A minibinder against a bis(5'-nucleosyl)-tetraphosphatase

A tyrosine on one of the target's helices marked this site, with aromatic side chains of the starting binder gathered around it. The target was the bis(5'-nucleosyl)-tetraphosphatase (symmetrical) from Eubacteriales, possibly a single domain of it, and the binder had 85 residues. All structures and binding effects described here were computed, and none was measured.

Target sequence: MEVHTIEEIHHKLRQNVSSHRYTHTLGVIDAAIYLANKYGENEEAAYMAALLHDYAKDFSKEQLEEYIRQNNLEVDEIMANAYQLIHGKVAAHIAKCEFNIYDENILNAIEYHTTGRKKMSKLEKIIYLADFIELGRNYIGVEELRMIAEENLDAAVLQAINNTINYVLSMGGLLHTNTVEARNSLLYRNK

Starting binder: MEKEEARKIFLVIARAAFYIMQFVIRKAKSKKEYDALIKLLEELKKEMEGLIEEFGFDEDDPVYYEYLYKKKFIDGMIEYLRARQ

Co-folded model of the target and the binder:
């Protein structure tokens, strides 16, 4: 099995995403490494999960659906009707099959960065949050989220999930049950 | 120094710039603090650029793109700080 250098992985990513998407990825790496150091997670795992999280983001709907079919990946009814959520699952499978990433923490952080899930690991929380606070983000509320992220990982992830839910509701879109479960899981642990 | 050591030094500098832009800059309140941050960001940008040029990091290296990304945000932050005083 071939092991890719970091430079080779970056090169393949640049071939598969727009320059804008690659810049976003560099920003997520920065934020993920910072959060990993701050909250006590493995830097190399955070780096790799961040590098690959959006690998399939610029795939067309048809490319995502074809990849799912060719690889017999399971897609629930919600994701089948909200295809923009599928790229995390596809990117995780690519990370495993093309880049020989077998660490389940890394694969899960990639896969569930689009929805969150019940009982997220620390790495899953870090990648979810990094995607929302990376330096290039300029939406209303991002500065407040960055401040929370400096103080408390779980509180910041909860706020990011709330932001996602509010956005989905405002657009009249499908809300994935994983996102609801992620939110409730964080609230259940509140003392 | 070797190219791989220069890469490691570049990444340390890039992480410092990230920390300043993401967290430190919000805490500044005075003209003196703004001026100090501008000078620091300019120096970090110059050091990163120097490493790119001296060791020949080009479009095949992620360091090149990291520099372009950092330069963009450093320049924007400097403009922001100058507009406040």
């Amino acid at each position: 099995m071939e092991v890719h250098t970091i430079e080779e992985i970056h090169h393949k990513l640049r071939q598969n995403v727009s320059s804008h998407r690659y810049t976003h990825t560099l920003g997520v790496i920065d934020a993920a490494i910072y959060l990993a150091n701050k909250y006590g997670e493995n830097e190399e795992a955070a780096y790799m999960a961040a590098l690959l999280h959006d690998y399939a983001k610029d795939f067309s709907k048809e490319q995502l659906e074809e990849y799912i079919r060719q690889n017999n990946l399971e897609v629930d009814e919600i994701m089948a009707n909200a295809y923009q959520l599928i790229h995390g699952k596809v990117a995780a499978h690519i990370a495993k099959c093309e880049f020989n990433i077998y660490d389940e923490n890394i694969l899960n952080a990639i896969e569930y960065h689009t929805t969150g899930r019940k009982k997220m690991s620390k790495l899953e929380k870090i990648i979810y949050l990094a995607d929302f606070i990376e330096l290039g983000r300029n939406y209303i509320g991002v500065e407040e989220l960055r401040m929370i992220a400096e103080e408390n990982l779980d509180a910041a992830v909860l706020q990011a999930i709330n932001n996602t839910i509010n956005y989905v509701l405002s657009m009249g879109g499908l809300l994935h049950t994983n996102t609801v479960e992620a939110r409730n899981s964080l609230l259940y642990r509140n003392k | 120094m070797e190219k791989e050591e220069a890469r490691k030094i570049f990444l340390v500098i890039a992480r410092a710039a990230f920390y300043i832009m993401q967290f430190v800059i919000r805490k500044a309140k005075s003209k003196k603090e703004y001026d100090a941050l501008i000078k620091l960001l300019e120096e970090l940008k110059k050091e990163m650029e120097g490493l790119i040029e001296e060791f020949g990091f080009d479009e095949d290296d992620p360091v090149y793109y990291e520099y372009l990304y950092k330069k963009k945000f450093i320049d924007g932050m400097i403009e922001y700080l100058r507009a406040r005083q």

The tyrosine was target Y34. Binder helix 1 lay against it and reached toward target L135, E143, R146 and E150, while binder helix 3 ran from target E7 and H10 past L26 to the L135 loop. Each round made substitutions in the parent sequence, meaning the best design up to that point.

Round 1. F23K, K27S and F73L together left predicted binding about unchanged. On helix 1, F23 had rested against target Y34 and E150, whereas the lysine sat near the like-charged target K38. Position 27 made no lasting contact either way. On helix 3, L73 kept target L135 but not G136. New contacts from binder Q22 to target Y34 and E150 may have offset the losses. The parent sequence was retained.

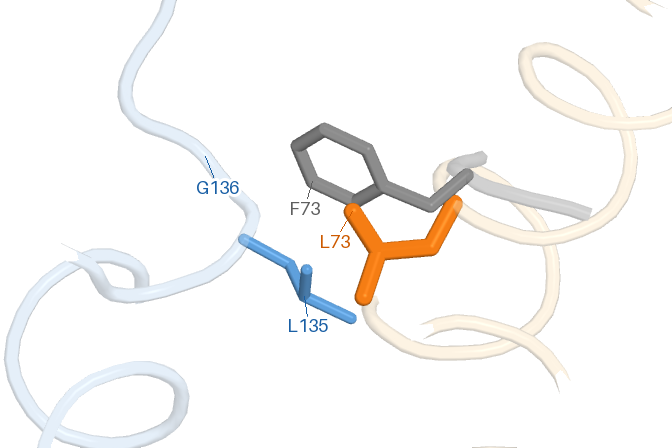
F73L beside target L135 and G136, with the old side chain in gray, the new one in orange and target residues in blue. Here and below, any dashes link polar atoms that lie close in one sampled model; the discussion ignores those that don't recur across predictions.

Round 2. V12D was predicted to bind far worse and was dropped. The helix 1 valine had no persistent contact with the target, yet the variant could not be placed reliably. A charge at a hydrophobic position may have disturbed the binder's own fold.

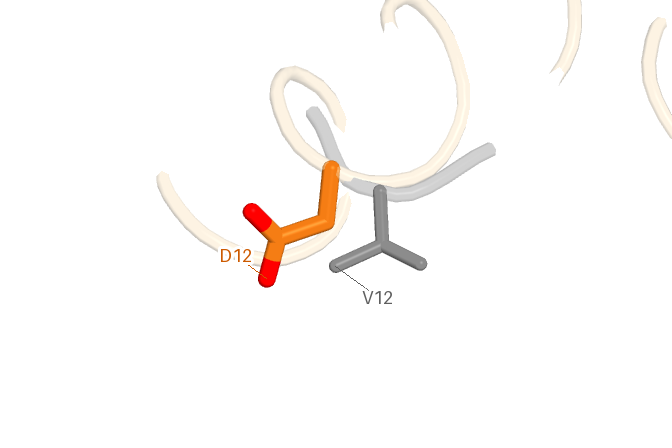
V12D, with no target residue near enough to draw.

Round 3. D60S improved predicted binding and entered the parent sequence. This loop aspartate had only grazed target R14, and the serine only grazed target E7, while binder Y69 lost target L135. These contacts did not explain the gain, although removing a negative charge near E7 may have helped.

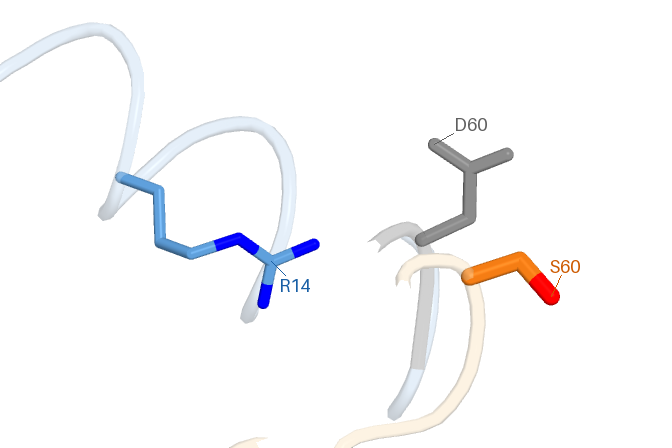
D60S with target R14.

Round 4. Y19R, D61E and F73V made a far poorer predicted binder, which was discarded. Y19 had lain against target Y34 and hydrogen-bonded to E150, D61 had sat near the like-charged target E7, and F73 had covered target L135 and G136. No dependable pose emerged. Removing rings from both helices was a plausible cause, but the substitutions could not be separated.

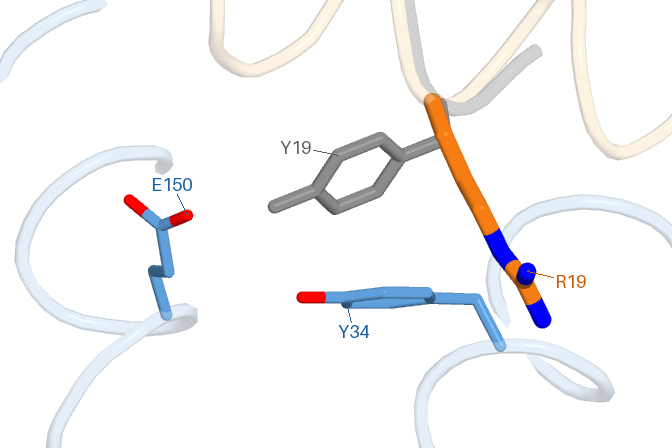
Y19R laid onto the earlier pose, with target Y34 and E150.

Round 5. With Y19P, R26I and F73Y, predicted affinity was lower, and the parent sequence stood. P19 still touched target Y34 but lacked the hydrogen bond to E150, and proline tends to disrupt helices. I26 traded a salt bridge with target E143 for packing against M147 and E150, while Y73 kept the phenylalanine's contacts. Binder R15 and Q22 also lost their bonds to target E43 and the I133 backbone, respectively.

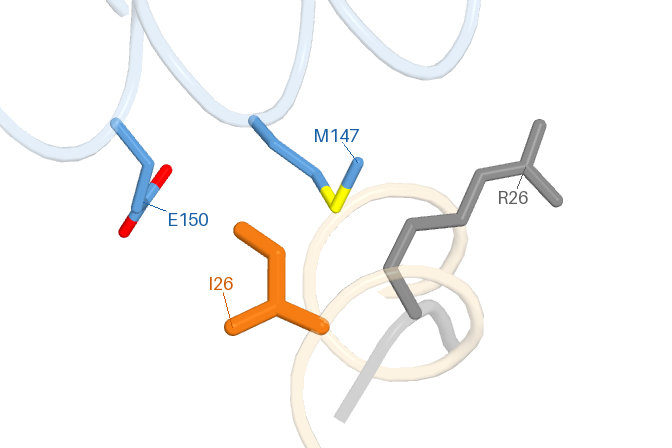
R26I with target M147 and E150, the old binder laid onto the new pose.

Round 6. F18Y, I25Y and P62R were predicted to bind better, and all were carried forward. Y18 kept target D30 and Y34 and exchanged A31 for L135. Y25 hydrogen-bonded to target E143, where isoleucine had made no regular contact. On helix 3, R62 preserved the proline's packing against target E7 and H10, adding a salt bridge to E7 and a hydrogen bond to Y47. Longer polar side chains seemed to suit these acidic ends of the site, though no substitution was tested alone.

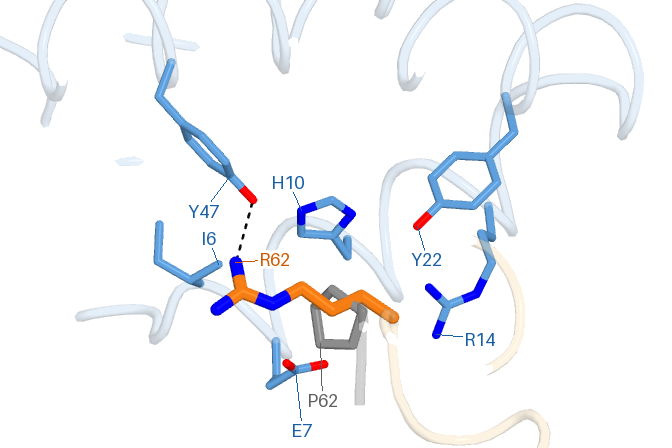
P62R among target E7, H10, Y47 and their neighbours.

Round 7. The combination of R26K, R62S and Y69K was far inferior by the score and was not kept. R26 had bridged target E143 and E150, R62 had engaged target E7, H10 and Y47, and Y69 had lain across target T23, L26 and G27 while hydrogen-bonding to D30. The model found no convincing arrangement, perhaps because several anchors changed at once.

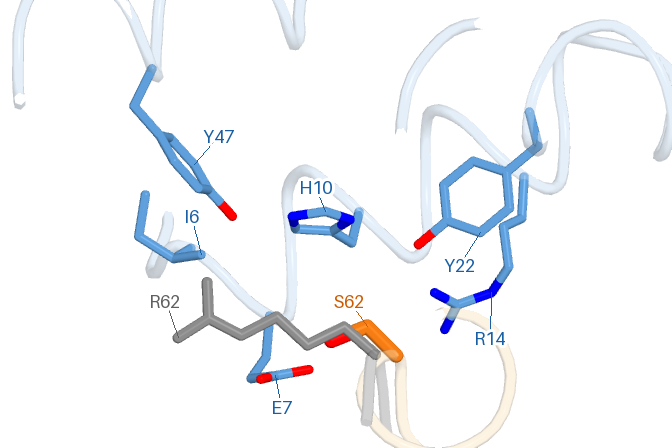
R62S laid onto the earlier pose, with target E7, H10, Y47 and nearby residues.

Round 8. R15Y sharply reduced predicted binding and was set aside. The helix 1 arginine had formed a salt bridge with target E43, whereas the tyrosine leaned on target Y34. Binder Y19 and F23 both lost Y34, with F23 turning to target R146 and M147, and the salt bridge from binder R7 to target E7 disappeared. The extra ring may have displaced those already around Y34.

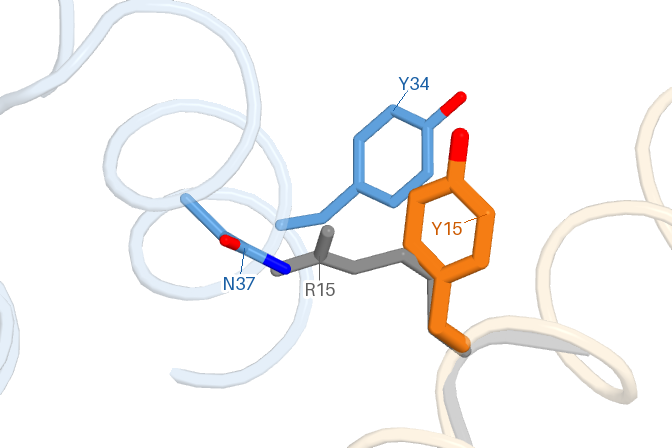
R15Y with target Y34 and N37, the old binder laid onto the new pose.

Round 9. For F23Y, R26W and E66K, predicted affinity was much lower, so the parent sequence remained. F23 had contacted target Y34 and E150, R26 had paired with target E143 and E150, and E66 had sat near the like-charged target D30. The variant had no trustworthy pose. A bulky, neutral tryptophan could not have formed the arginine's salt bridges, which may have outweighed any relief at position 66.

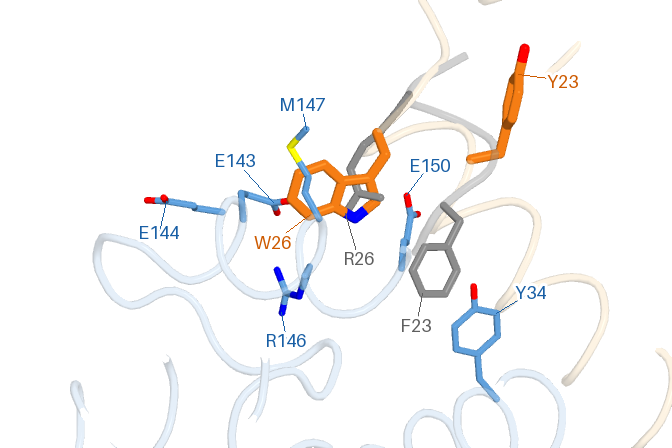
R26W and F23Y laid onto the earlier pose, with target Y34, E143, E150 and their neighbours.

Round 10. Y25H, R26Q and R62K gave a much poorer predicted binder and were rejected. H25 kept the hydrogen bond to target E143, but Q26 merely brushed target E143, R146 and M147. K62 left target E7 and H10, instead touching I6 and Y47 and forming a salt bridge with E44. Binder R7 also lost target E7, and binder F23 lost target Y34. The loss of the original charge pairs at both ends probably contributed.

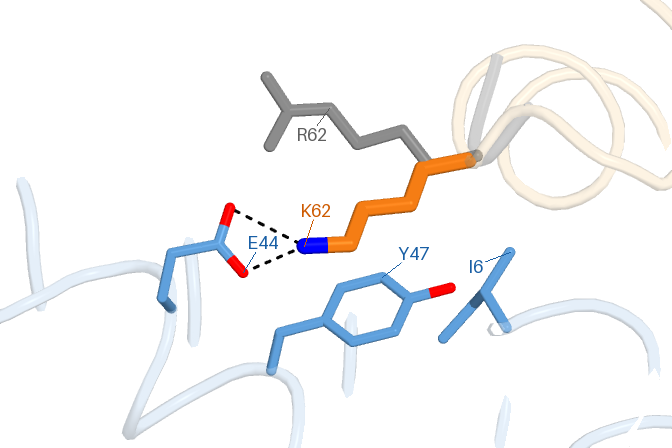
R62K with target I6, E44 and Y47, the old binder laid onto the new pose.

Round 11. M21L, Y69F and F73Y raised predicted affinity and formed the new parent sequence. L21 touched target L135 as methionine had. F69 gave up the hydrogen bond to target D30, kept T23, L26 and G27, and added L135. Y73 held target L135 but not G136. Closer nonpolar packing around that leucine was a reasonable explanation, though no single substitution could be credited.

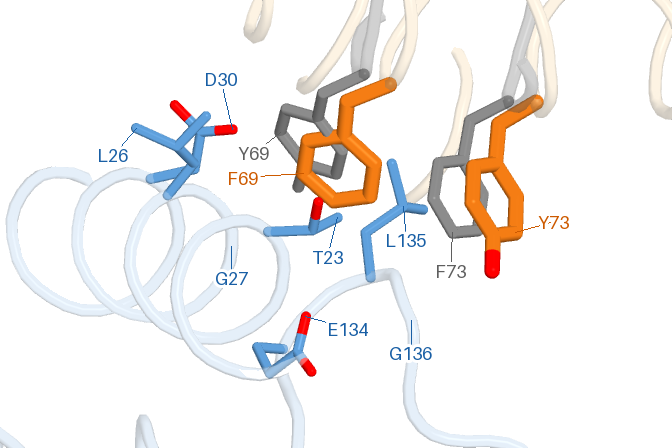
Y69F and F73Y with target T23, L26, G27, D30 and the loop around L135.

Round 12. K8R made little difference to predicted binding and was not adopted. Neither side chain at this helix 1 position engaged the target consistently, and the charge was conserved. Binder R7 stopped packing against target E7, at no evident cost.

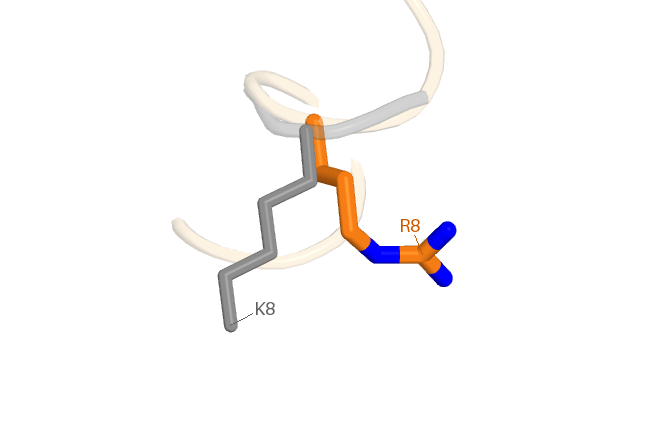
K8R, with no target residue within drawing range.

Round 13. Y65H was about level by the score, leaving the parent sequence in place. Histidine lay against target R14 and Y22 just as tyrosine had, suggesting that a smaller ring sufficed at this helix 3 position.

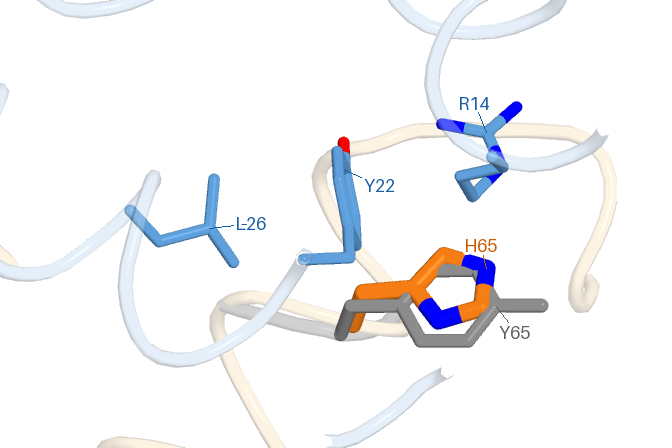
Y65H with target R14, Y22 and L26.

Round 14. Q22R, R62P and Y65H were predicted to bind much worse and went no further. Q22 had hydrogen-bonded to target R146 and the I133 backbone. R22 lost both bonds and, while touching target L135, put a positive charge beside R146. P62 kept target E7 and H10 but made no salt bridge or hydrogen bond, and binder R26 lost target E150. H65 held its contacts and had been tolerated alone, so the other substitutions were the likelier causes.

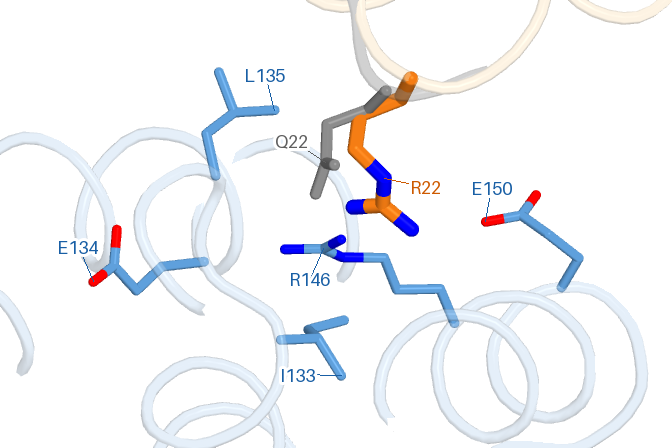
Q22R with target I133, L135, R146 and nearby residues.

Round 15. With Q22N, predicted binding was essentially unchanged, and the parent sequence kept its glutamine. The shorter amide still hydrogen-bonded to target R146 but no longer reached the I133 backbone. The binder shifted, with R7 losing target E7 and Y19 losing target Y34. Binder R15 gained target Y34 and N37, possibly in compensation.

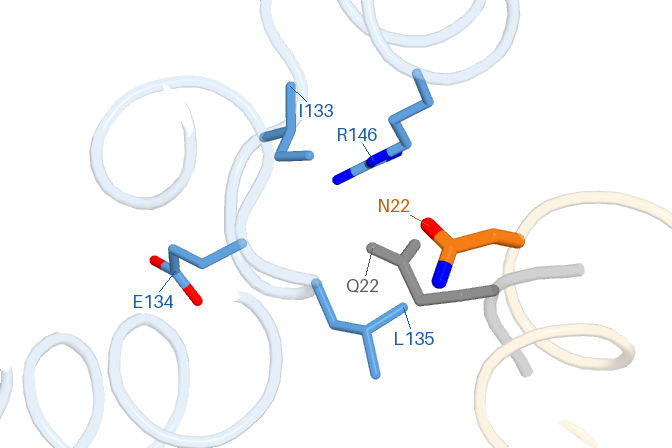
Q22N with target I133, E134, L135 and R146.

Round 16. R7A, A14G and Q22R greatly reduced predicted binding and were not carried forward. A7 lost the salt bridge to target E7. Position 14 made no stable contact in either form, but glycine may have loosened helix 1. R22 gave up target I133, hydrogen-bonded to the R146 backbone and paired with target E150, which binder R26 lost. It also sat near the positive side chain of R146, so repulsion and competition for E150 may both have mattered.

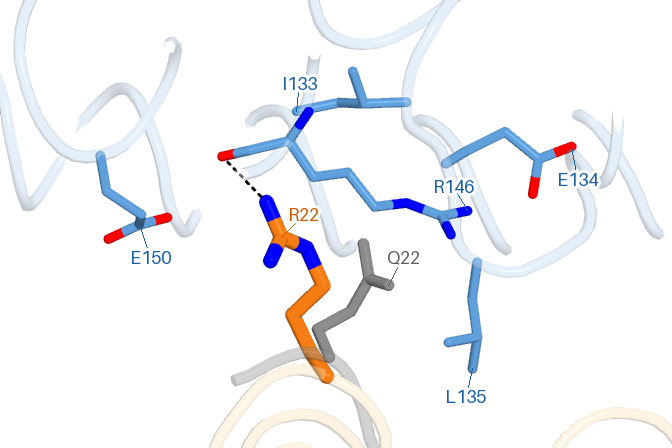
Q22R with target I133, R146, E150 and nearby residues.

The best design came from round 11 and carried F18Y, M21L, I25Y, D60S, P62R, Y69F and F73Y. It was predicted to bind far better than the starting binder, with a confidently modelled interface.

Final binder: MEKEEARKIFLVIARAAYYILQFVYRKAKSKKEYDALIKLLEELKKEMEGLIEEFGFDESDRVYYEYLFKKKYIDGMIEYLRARQ

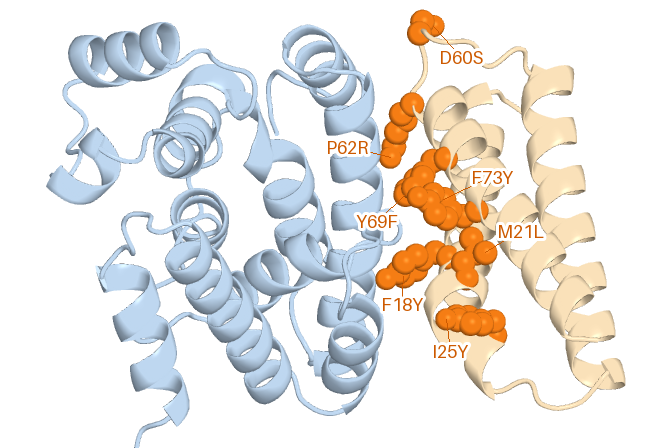
The final complex, with the target in pale blue, the binder in pale orange and side chains that differ from the start as orange spheres.

The predictions favored a nonpolar centre with positive charges at either end. In the best design, binder Y19 and F23 lay against target Y34, and Y18 against target D30. Binder L21, F69 and Y73 surrounded target L135, with F69 also covering T23, L26 and G27. Arginines at binder positions 26 and 62 suited target E143 and E150 at one end and E7 at the other. Every variant replacing either arginine fared worse, though always alongside other substitutions. A neutral amide at position 22 suited target R146, either tyrosine or histidine served at 65, and serine was preferred to aspartate at 60.

The predictions argued most directly against aspartate at binder position 12 and tyrosine in place of R15. With less certainty, they disfavored arginine at 22, proline or arginine at 19, and lysine at 69.